Interviewer: The target is an outer membrane lipoprotein-sorting protein from Bacteroidota, possibly one domain of it, and the binder is a 68-residue minibinder.
Target sequence: MKKWALPGIITLLISCPAILPAQTVDEIISKYESAMGGREKLESLKSVYMEGVSVMQNGNELTTHITKVNKSLLRTETSFGAMGNFTMIATDKAGWFSNPRNGGKFEAMPEEVVRAMQPELDLSGQISNYAAKGNKAELVGRDTVNGKTCYKLKITLGSGADQFYSIDPDTWYIVKEVRKTSGMMGRRQQNPGGPNSDYVTAEYEDYQKTPEGYVFPHTIKRTGMGGNMMIEKIEVNQQVDPKLYQPAP
Starting binder: MKILEEIERETKDETLKKHIRDVKEIFEKGSKSPKDIVIMYSLAMMVEKAFGPSAAQEVLELIDKLLS

Modelled complex:
């Protein structure tokens, strides 16, 4: 038939098999929020305790106990089995680590580390209610994650740092996150031919709902330390012992 | 060893510098004691937070070579 008799805009509708439906960034974020139990549910998350197991590249197994309190605490206790333990504590103001060099006594964490850990303290994440957090969000295209085409969002933090999120168009979960580590030394970026060493990539799988209705991934595949983490236990909104905010005496 | 020397020169944090120096001594002695292994991995964890996963991977590769 006479295809050139069609209005010029209509001819573009037939050119892309497997096209994701047209969506605004706010529509995608709204569907993500709904999949996670709703914005109110996300904002009601006050604390999380998690236990996980990681296998490092050399095959060694780590157990990790994570305590988070929204915007105020990230405590990570890593066990190397019989070899010992390592604890990192970050609050909104300061941080400490159990220094294995002096028998595990706590010492102040470098300020650069404390600053780098601050975004992780926000339990509701960077995309839900992003404007109220001082962030900007835009749909920047598509990404392929494990062979599946996903929406790719760019979140610009108030600091100017960019983060990227890939959202599954069927489940509406975040399945991949890429962020540039803020405050990192520029020298790493100046190395000729080096990889993009300033980026953390995490892939998320095995989303499950807690009895309280909160949704979490139970497999986290990160670049760097720990590789793949398998979450074995999650507790939400339990009372957190105030002693966990401080290094051991 | 280049990654440890690079980080030591570039960081302003004296706690991190001391940690790097201790790990360099561990590498020089070839120690594989449980305490020294934790010291090395704890440095890699701190480097990941401060400088990103590529820098941490270089530290991990040094640890793997020592322990192999």
């Amino acid at each position: 038939m006479k295809k050139w008799a069609l209005p010029g805009i209509i001819t573009l509708l037939i050119s892309c098999p497997a096209i994701l439906p047209a969506q605004t960034v706010d529509e995608i974020i709204s569907k993500y929020e709904s999949a996670m139990g709703g914005r109110e549910k996300l904002e009601s998350l006050k604390s999380v305790y998690m236990e996980g197991v990681s296998v490092m590249q050399n095959g060694n197994e780590l157990t990790t106990h994570i305590t988070k309190v929204n915007k105020s605490l990230l405590r990570t206790e890593t066990s190397f089995g019989a070899m010992g333990n390592f604890t990192m504590i970050a609050t909104d103001k300061a941080g400490w680590f159990s220094n294995p060099r002096n028998g595990g006594k706590f010492e102040a964490m470098p300020e650069e580390v404390v600053r780098a850990m601050q975004p992780e303290l926000d339990l509701s994440g960077q995309i839900s209610n992003y404007a109220a957090k001082g962030n900007k969000a835009e749909l920047v295209g598509r990404d392929t994650v494990n062979g599946k085409t996903c929406y790719k969002l760019k979140i610009t933090l108030g600091s100017g740092a960019d983060q990227f999120y890939s959202i599954d168009p069927d489940t509406w979960y975040i399945v991949k996150e890429v962020r540039k580590t803020s405050g990192m030394m520029g020298r790493r970026q100046q190395n000729p031919g080096g990889p993009n060493s300033d980026y953390v990539t995490a892939e998320y799988e095995d989303y499950q709902k807690t009895p309280e209705g909160y949704v979490f991934p139970h497999t986290i595949k990160r670049t760097g330390m720990g590789g793949n983490m398998m979450i074995e236990k999650i507790e939400v909104n339990q009372q957190v012992d105030p002693k966990l905010y401080q290094p051991a005496p | 060893m280049k990654i440890l020397e690079e980080i030591e020169r570039e960081t302003k944090d004296e706690t991190l510098k001391k940690h790097i120096r201790d790990v360099k001594e561990i590498f020089e002695k070839g120690s594989k004691s449980p305490k020294d292994i934790v010291i090395m991995y704890s440095l890699a964890m701190m480097v990941e937070k401060a400088f990103g996963p590529s820098a941490a991977q270089e530290v991990l590769e040094l640890i793997d070579k020592l322990l192999s």
How does that starting design sit on the target?

Designer: Its position is unresolved. The modelling gives no placement that can be trusted, so no starting contact is worth describing. The binder itself is a set of short helices joined by loops. The structures here, and every verdict on whether an edit strengthens, weakens or preserves binding, come from computation, not from the bench.

Interviewer: The first step is A50→G, on helix 3. Which describes the variant better: a stronger binder than the parent, or a weaker one?

Designer: Neither; it is predicted to bind about equally well, and the parent stays. G50 only grazes the target's S182. With no reliable pose for A50, there is no before-and-after to compare, so the contacts don't explain the result. The edit itself is small, the loss of one methyl group.

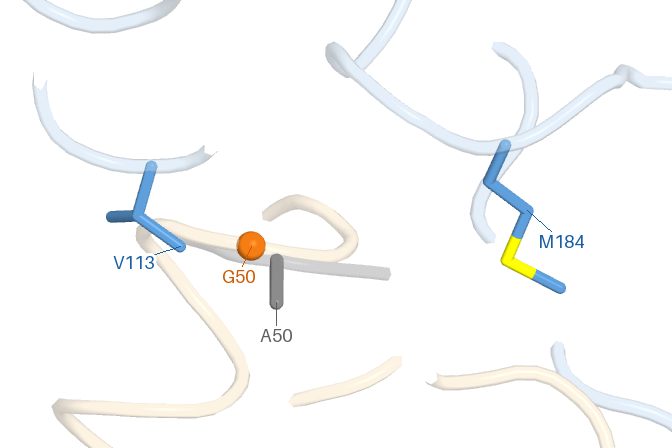
A50→G in close-up, with the old side chain in gray, the new one in orange, and the target's V113 and M184 in blue. These views use one predicted model apiece and draw its polar contacts as dashes; the text follows the consensus of the predictions, so the two can differ.

Interviewer: Next is M45→F, also on helix 3. Does it help or hurt?

Designer: It helps, by prediction, and becomes the new parent. M45 has no dependable contacts to compare, but F45 now has a clear place, against the target's T78, F80, F86 and M225. A likely reason is that a large aromatic side chain suits a patch this rich in greasy and aromatic residues.

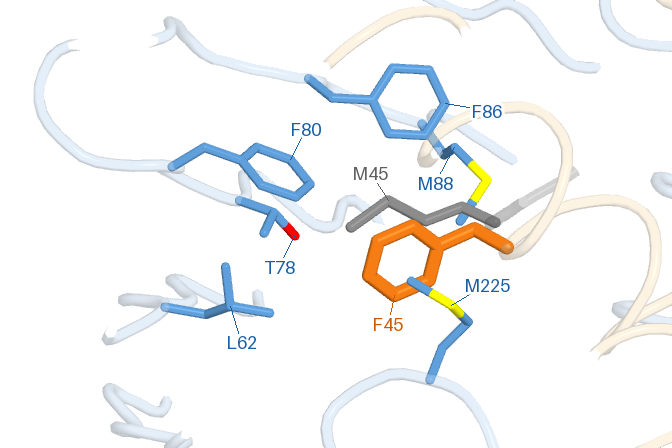
M45→F beside the target's L62, T78, F80, F86, M88 and M225.

Interviewer: On that parent, the step is E6→T/E48→M. True or false: it costs the binder some of its binding?

Designer: True, and the predicted loss is large, so the parent stays. In the parent, E6 on helix 1 forms a salt bridge with the target's R188, while the E48 side chain on helix 3 hydrogen-bonds to the backbone of M225. The variant has no trustworthy pose. Neither T6 nor M48 carries the negative charge of the residue it replaces, which may be the cause, but the two edits can't be separated.

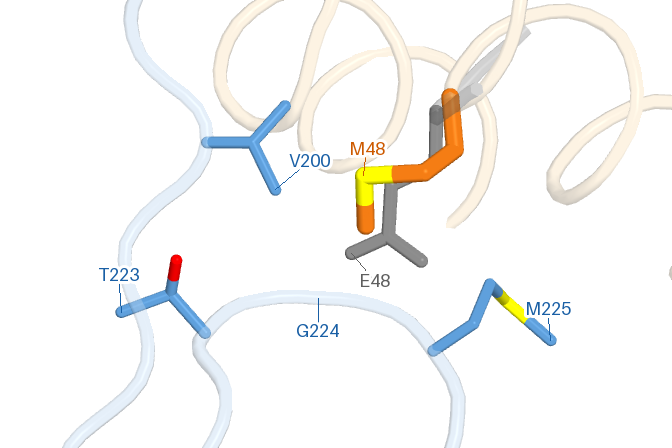
E48→M laid onto the earlier design's pose, near the target's V200, T223, G224 and M225.

Interviewer: How does E25→Q/A50→E stack up against the parent?

Designer: Far behind it, according to the predictions, and it is not carried forward. E25, on helix 2, has no lasting contact in the parent. A50 lies against the target's E112 and V113. With both edits in place, the pose can no longer be trusted. One plausible reason is that E50 is much bulkier than alanine at a close-packed spot, though E25→Q can't be ruled out as a contributor.

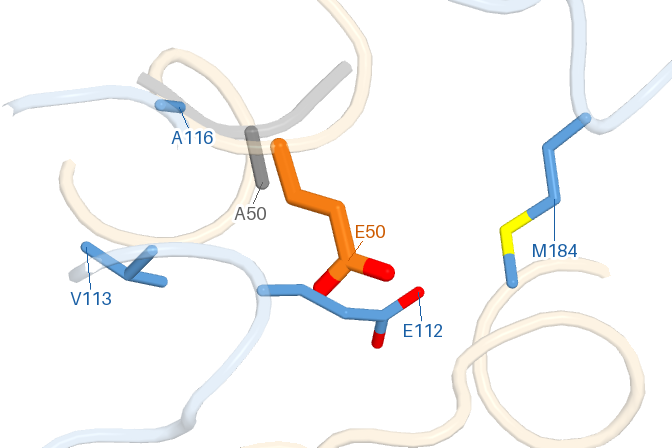
A50→E laid onto the earlier design's pose, near the target's E112, V113, A116 and M184.

Interviewer: Say I'm planning to introduce I37→R on helix 3. What happens to binding?

Designer: It is predicted to fall sharply, and the parent stays. I37 packs against the target's M83, and with arginine there the confident pose disappears. The inference is simple: a greasy side chain suits a methionine neighbor, and a charged one does not.

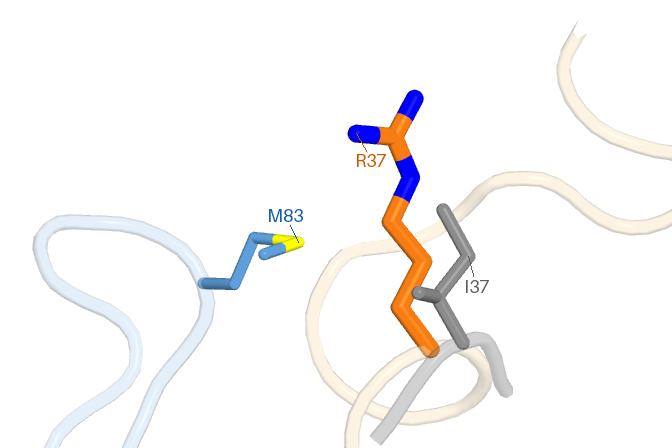
I37→R, with the target's M83.

Interviewer: Back to position 45, with F45→H. Is the variant better described as stronger or weaker?

Designer: Weaker, by a wide margin in the predictions, so F45 stays. The parent's phenylalanine touches T78, F80, F86 and M225 on the target, and none of that survives in a pose worth trusting. Histidine is also aromatic, but it is smaller and more polar, which probably suits this greasy patch less well.

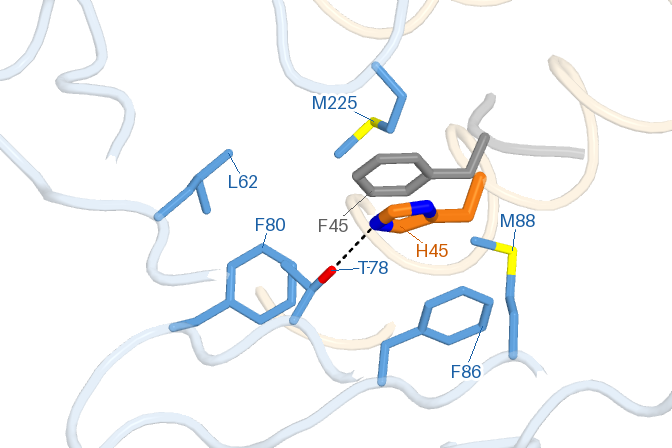
F45→H beside the target's L62, T78, F80, F86, M88 and M225.

Interviewer: The next step is I3→T/F51→V, on helices 1 and 3. Help or hurt?

Designer: It hurts, in the predicted ranking, and is dropped. I3 rests on the target's M185, and T3 has no lasting contact. F51 rests on M184, whereas V51 sits against M185 and its backbone hydrogen-bonds to T181. The whole pose shifts: E6 loses its salt bridge with R188, while K49 picks up M88. Both new side chains are smaller, so lost greasy contact may be to blame, but the edits aren't separated.

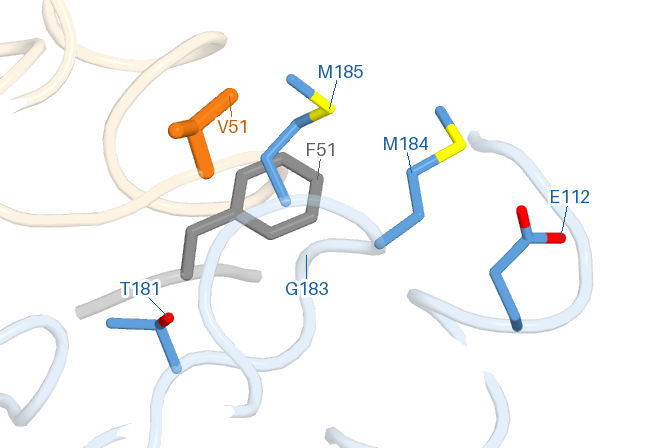
F51→V, with the target's E112, T181, G183, M184 and M185.

Interviewer: I7→L/A55→G changes helices 1 and 4. True or false: it costs some binding?

Designer: False; binding is predicted to improve, and this variant becomes the parent. The contacts don't explain why. I7 packs on the target's M184, yet L7 has no steady contact. G55 merely brushes M185, where A55 has nothing lasting, and A50 even loses its contact with V113. The gain belongs to the pair.

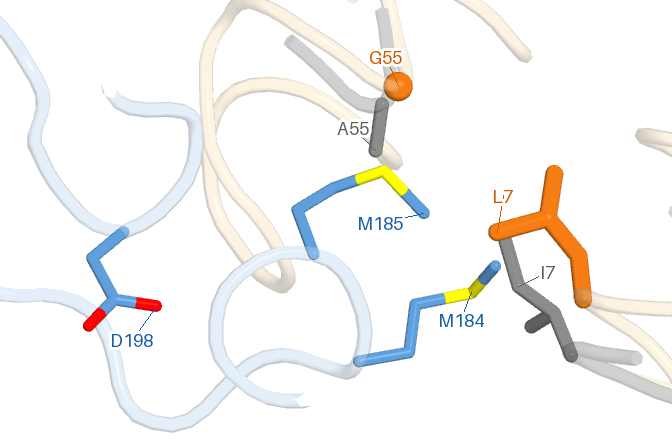
I7→L/A55→G, with the target's M184, M185 and D198.

Interviewer: Now T15→I/L60→I, on helices 2 and 4. How does it compare with the parent?

Designer: Ahead of it, by prediction, so it takes over as the parent. T15 touches the target's P110, and I15 reaches both A108 and P110. L60 touches M225, and I60 adds M56. Elsewhere, E10's side chain gains a hydrogen bond to the backbone of M185, while E6 gives up its salt bridge with R188. The extra greasy contact is a reasonable explanation, but the credit is shared.

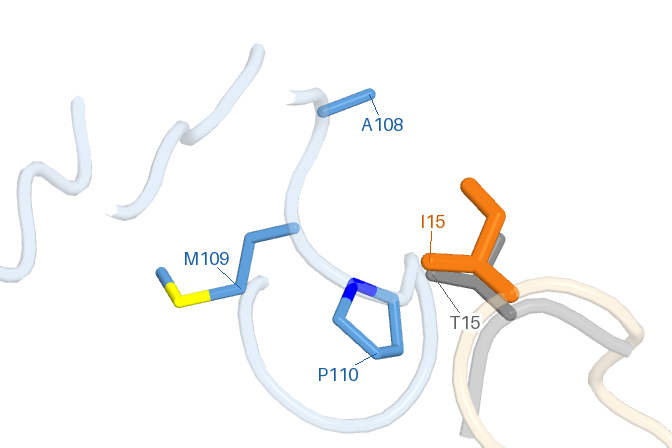
T15→I, with the target's A108, M109 and P110.

Interviewer: And if I'm planning E6→L/H19→F, what happens to binding?

Designer: It is expected to decrease, and the parent stays. E6 now pairs with the target's R187; L6 packs on R188 instead. Position 19, on helix 2, keeps its contact with F97 whether it holds histidine or phenylalanine. E10 also loses its hydrogen bonds to the backbone of M185 and G186. Leucine can't form a salt bridge, which may matter most, though the edits come together.

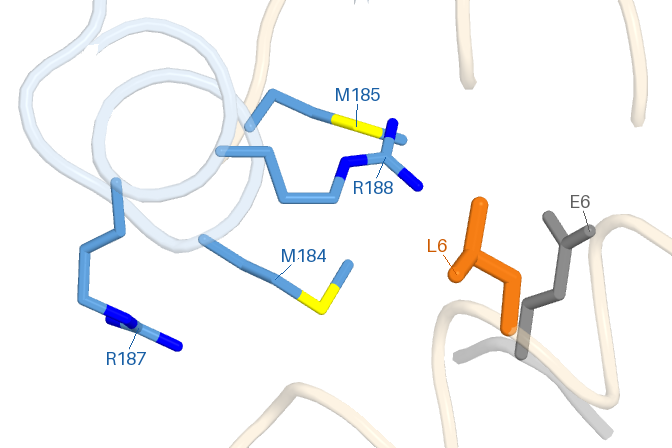
E6→L, with the target's M184, M185, R187 and R188.

Interviewer: H19→Y/D64→E is next. Stronger than the parent, or weaker?

Designer: Much weaker, as predicted, and it is not kept. H19 packs on the target's F97, while Y19 only skims F97, E107 and A108. On helix 4, D64 hydrogen-bonds to N58, and E64 has no steady contact. E6 changes partner from R187 to R188. Both edited positions lose footing, so this step alone can't say which matters more.

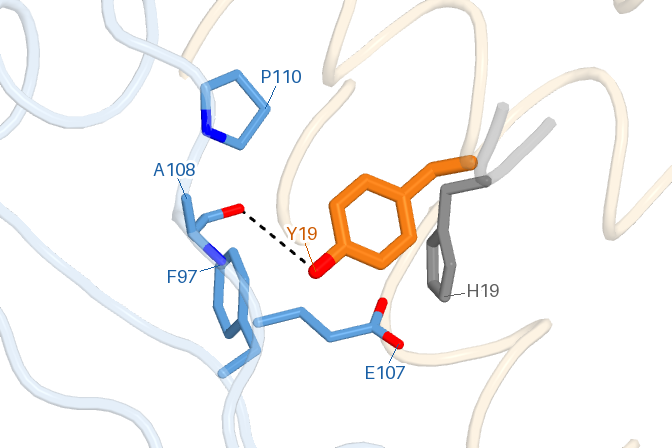
H19→Y, with the target's F97, E107, A108 and P110.

Interviewer: G52→Y sits in the loop between helices 3 and 4. Does it help or hurt?

Designer: It hurts, according to the model, so G52 stays. The glycine lightly touches the target's T181 and D198; the tyrosine lightly touches T181 alone. Meanwhile I3, L7 and E10 all lose their contact with M184, although E48 gains a salt bridge with R222. Probably the large side chain is hard to accommodate and earns little contact in return.

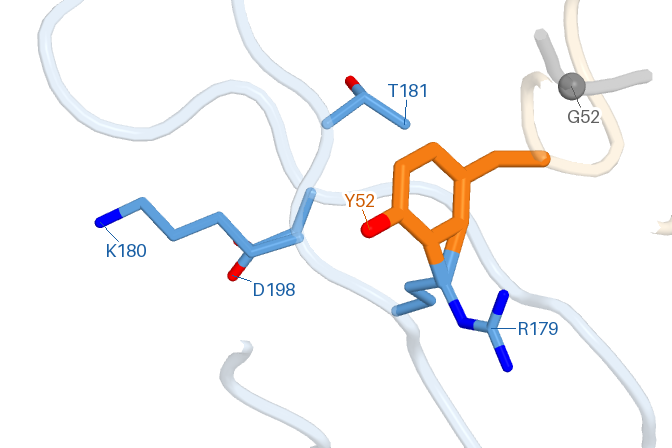
G52→Y, with the target's R179, K180, T181 and D198.

Interviewer: True or false: F45→Y/E58→R loses binding?

Designer: True, as a prediction, and the parent stands. Y45 holds on to the target's M225 and meets M88, but it leaves T78, F80 and F86. On helix 4, E58 forms a salt bridge with R187, and R58 puts a like charge close to it. That repulsion, and a polar hydroxyl in a greasy patch, could each contribute; the step doesn't separate them.

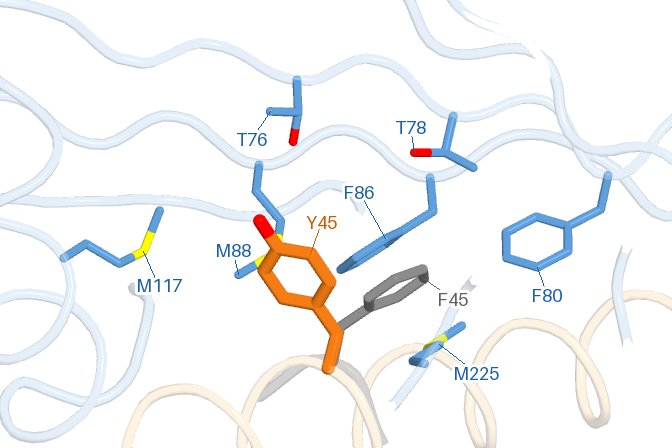
F45→Y, with the target's T76, T78, F80, F86, M88, M117 and M225.

Interviewer: How does E10→Y/A50→R stack up?

Designer: Far behind the parent in the predictions, so it goes no further. E10 packs on the target's M184 and M185, and its side chain hydrogen-bonds to the backbone of M185 and G186. Y10 packs on M184 and hydrogen-bonds to R187. A50's backbone hydrogen bond to S182 gives way to a salt bridge between R50 and E107. The pose shifts, perhaps because both new side chains are bulky, and the new polar contacts don't make up for it.

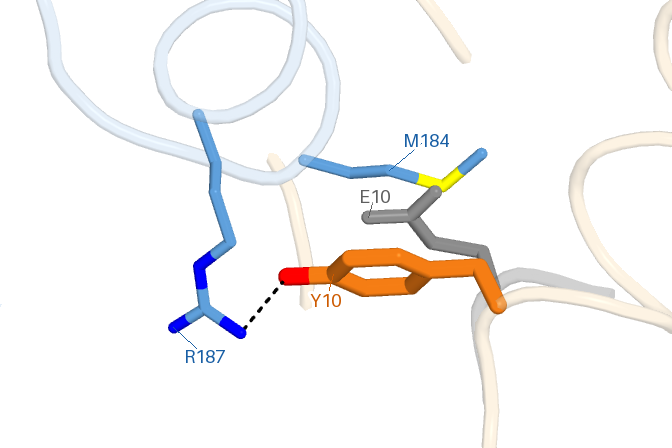
E10→Y, with the old binder laid onto the new pose, near the target's M184 and R187.

Interviewer: Suppose I'm planning H19→Y by itself. What happens to binding?

Designer: It is predicted to drop a long way, and H19 remains. So this edit is enough for a large loss without any change at D64. Y19 hydrogen-bonds to the target's E107 and no longer packs on F97. E6 loses its salt bridge with R187, and E10 its hydrogen bonds to the backbone of M185 and G186. The likely reading is that the new polar contact is a poor trade for the F97 packing.

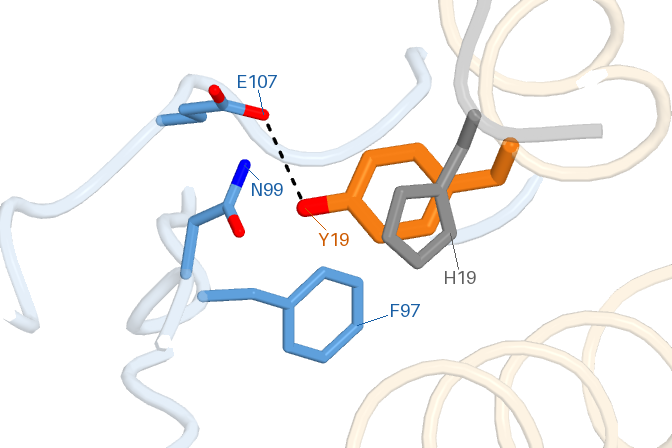
H19→Y, with the target's F97, N99 and E107.

Interviewer: Then K24→R/K49→L, on helices 2 and 3. Is it stronger or weaker than the parent?

Designer: Neither; the two are predicted to be roughly level, and the parent is kept. Position 24 has no steady contact with either residue. K49 packs on the target's V113 and M117 and forms a salt bridge with E120. L49 gives up that salt bridge but adds M88, so greasy contact may be offsetting the lost charge pair.

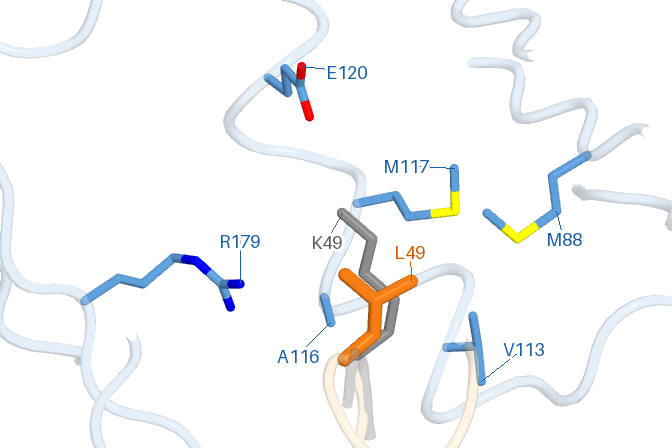
K49→L, with the target's M88, V113, A116, M117, E120 and R179.

Interviewer: So which design comes out on top?

Designer: The parent from the T15→I/L60→I step. It carries M45→F, I7→L, A55→G, T15→I and L60→I, is predicted to be far better than the start, and has a confident modelled interface.
Final binder: MKILEELERETKDEILKKHIRDVKEIFEKGSKSPKDIVIMYSLAFMVEKAFGPSGAQEVIELIDKLLS

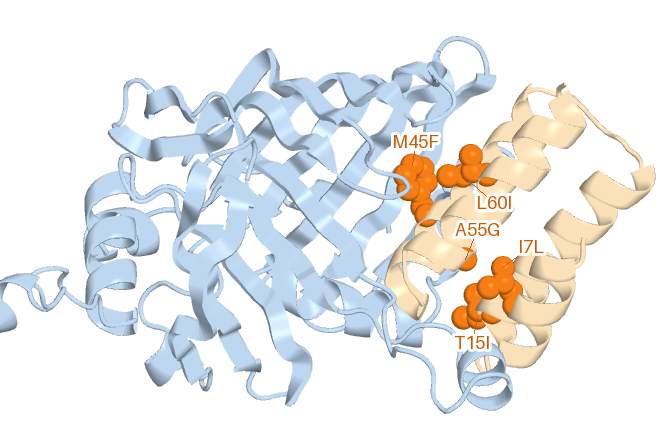
The whole final complex, with the target in pale blue, the binder in pale orange, and the side chains that differ from the start as orange spheres.

Interviewer: What does this target want from a binder?

Designer: The predictions favor a greasy center with charged and polar contacts around it. Position 45 matters most clearly: phenylalanine fits the patch of T78, F80, F86 and M225, and histidine does badly there. Tyrosine also falls short, though only alongside E58→R. Position 37 wants a greasy side chain against M83, not a positive charge. Position 19 should keep its packing on F97, which tyrosine gives up at a large predicted cost. Isoleucine at 15 and 60 looks favorable as a pair.

Around that center, acids at 6, 10 and 58 suit the stretch from M185 to R187, and E48 suits the backbone of M225. Those four were only changed alongside other edits, so the case for each is suggestive. Position 49 seems tolerant, since lysine and leucine come out level. Keep 50 small, since both larger, charged replacements accompany large losses, and leave glycine at 52. Above all, avoid trading greasy packing for a lone new polar contact, and avoid placing positive charge beside R187.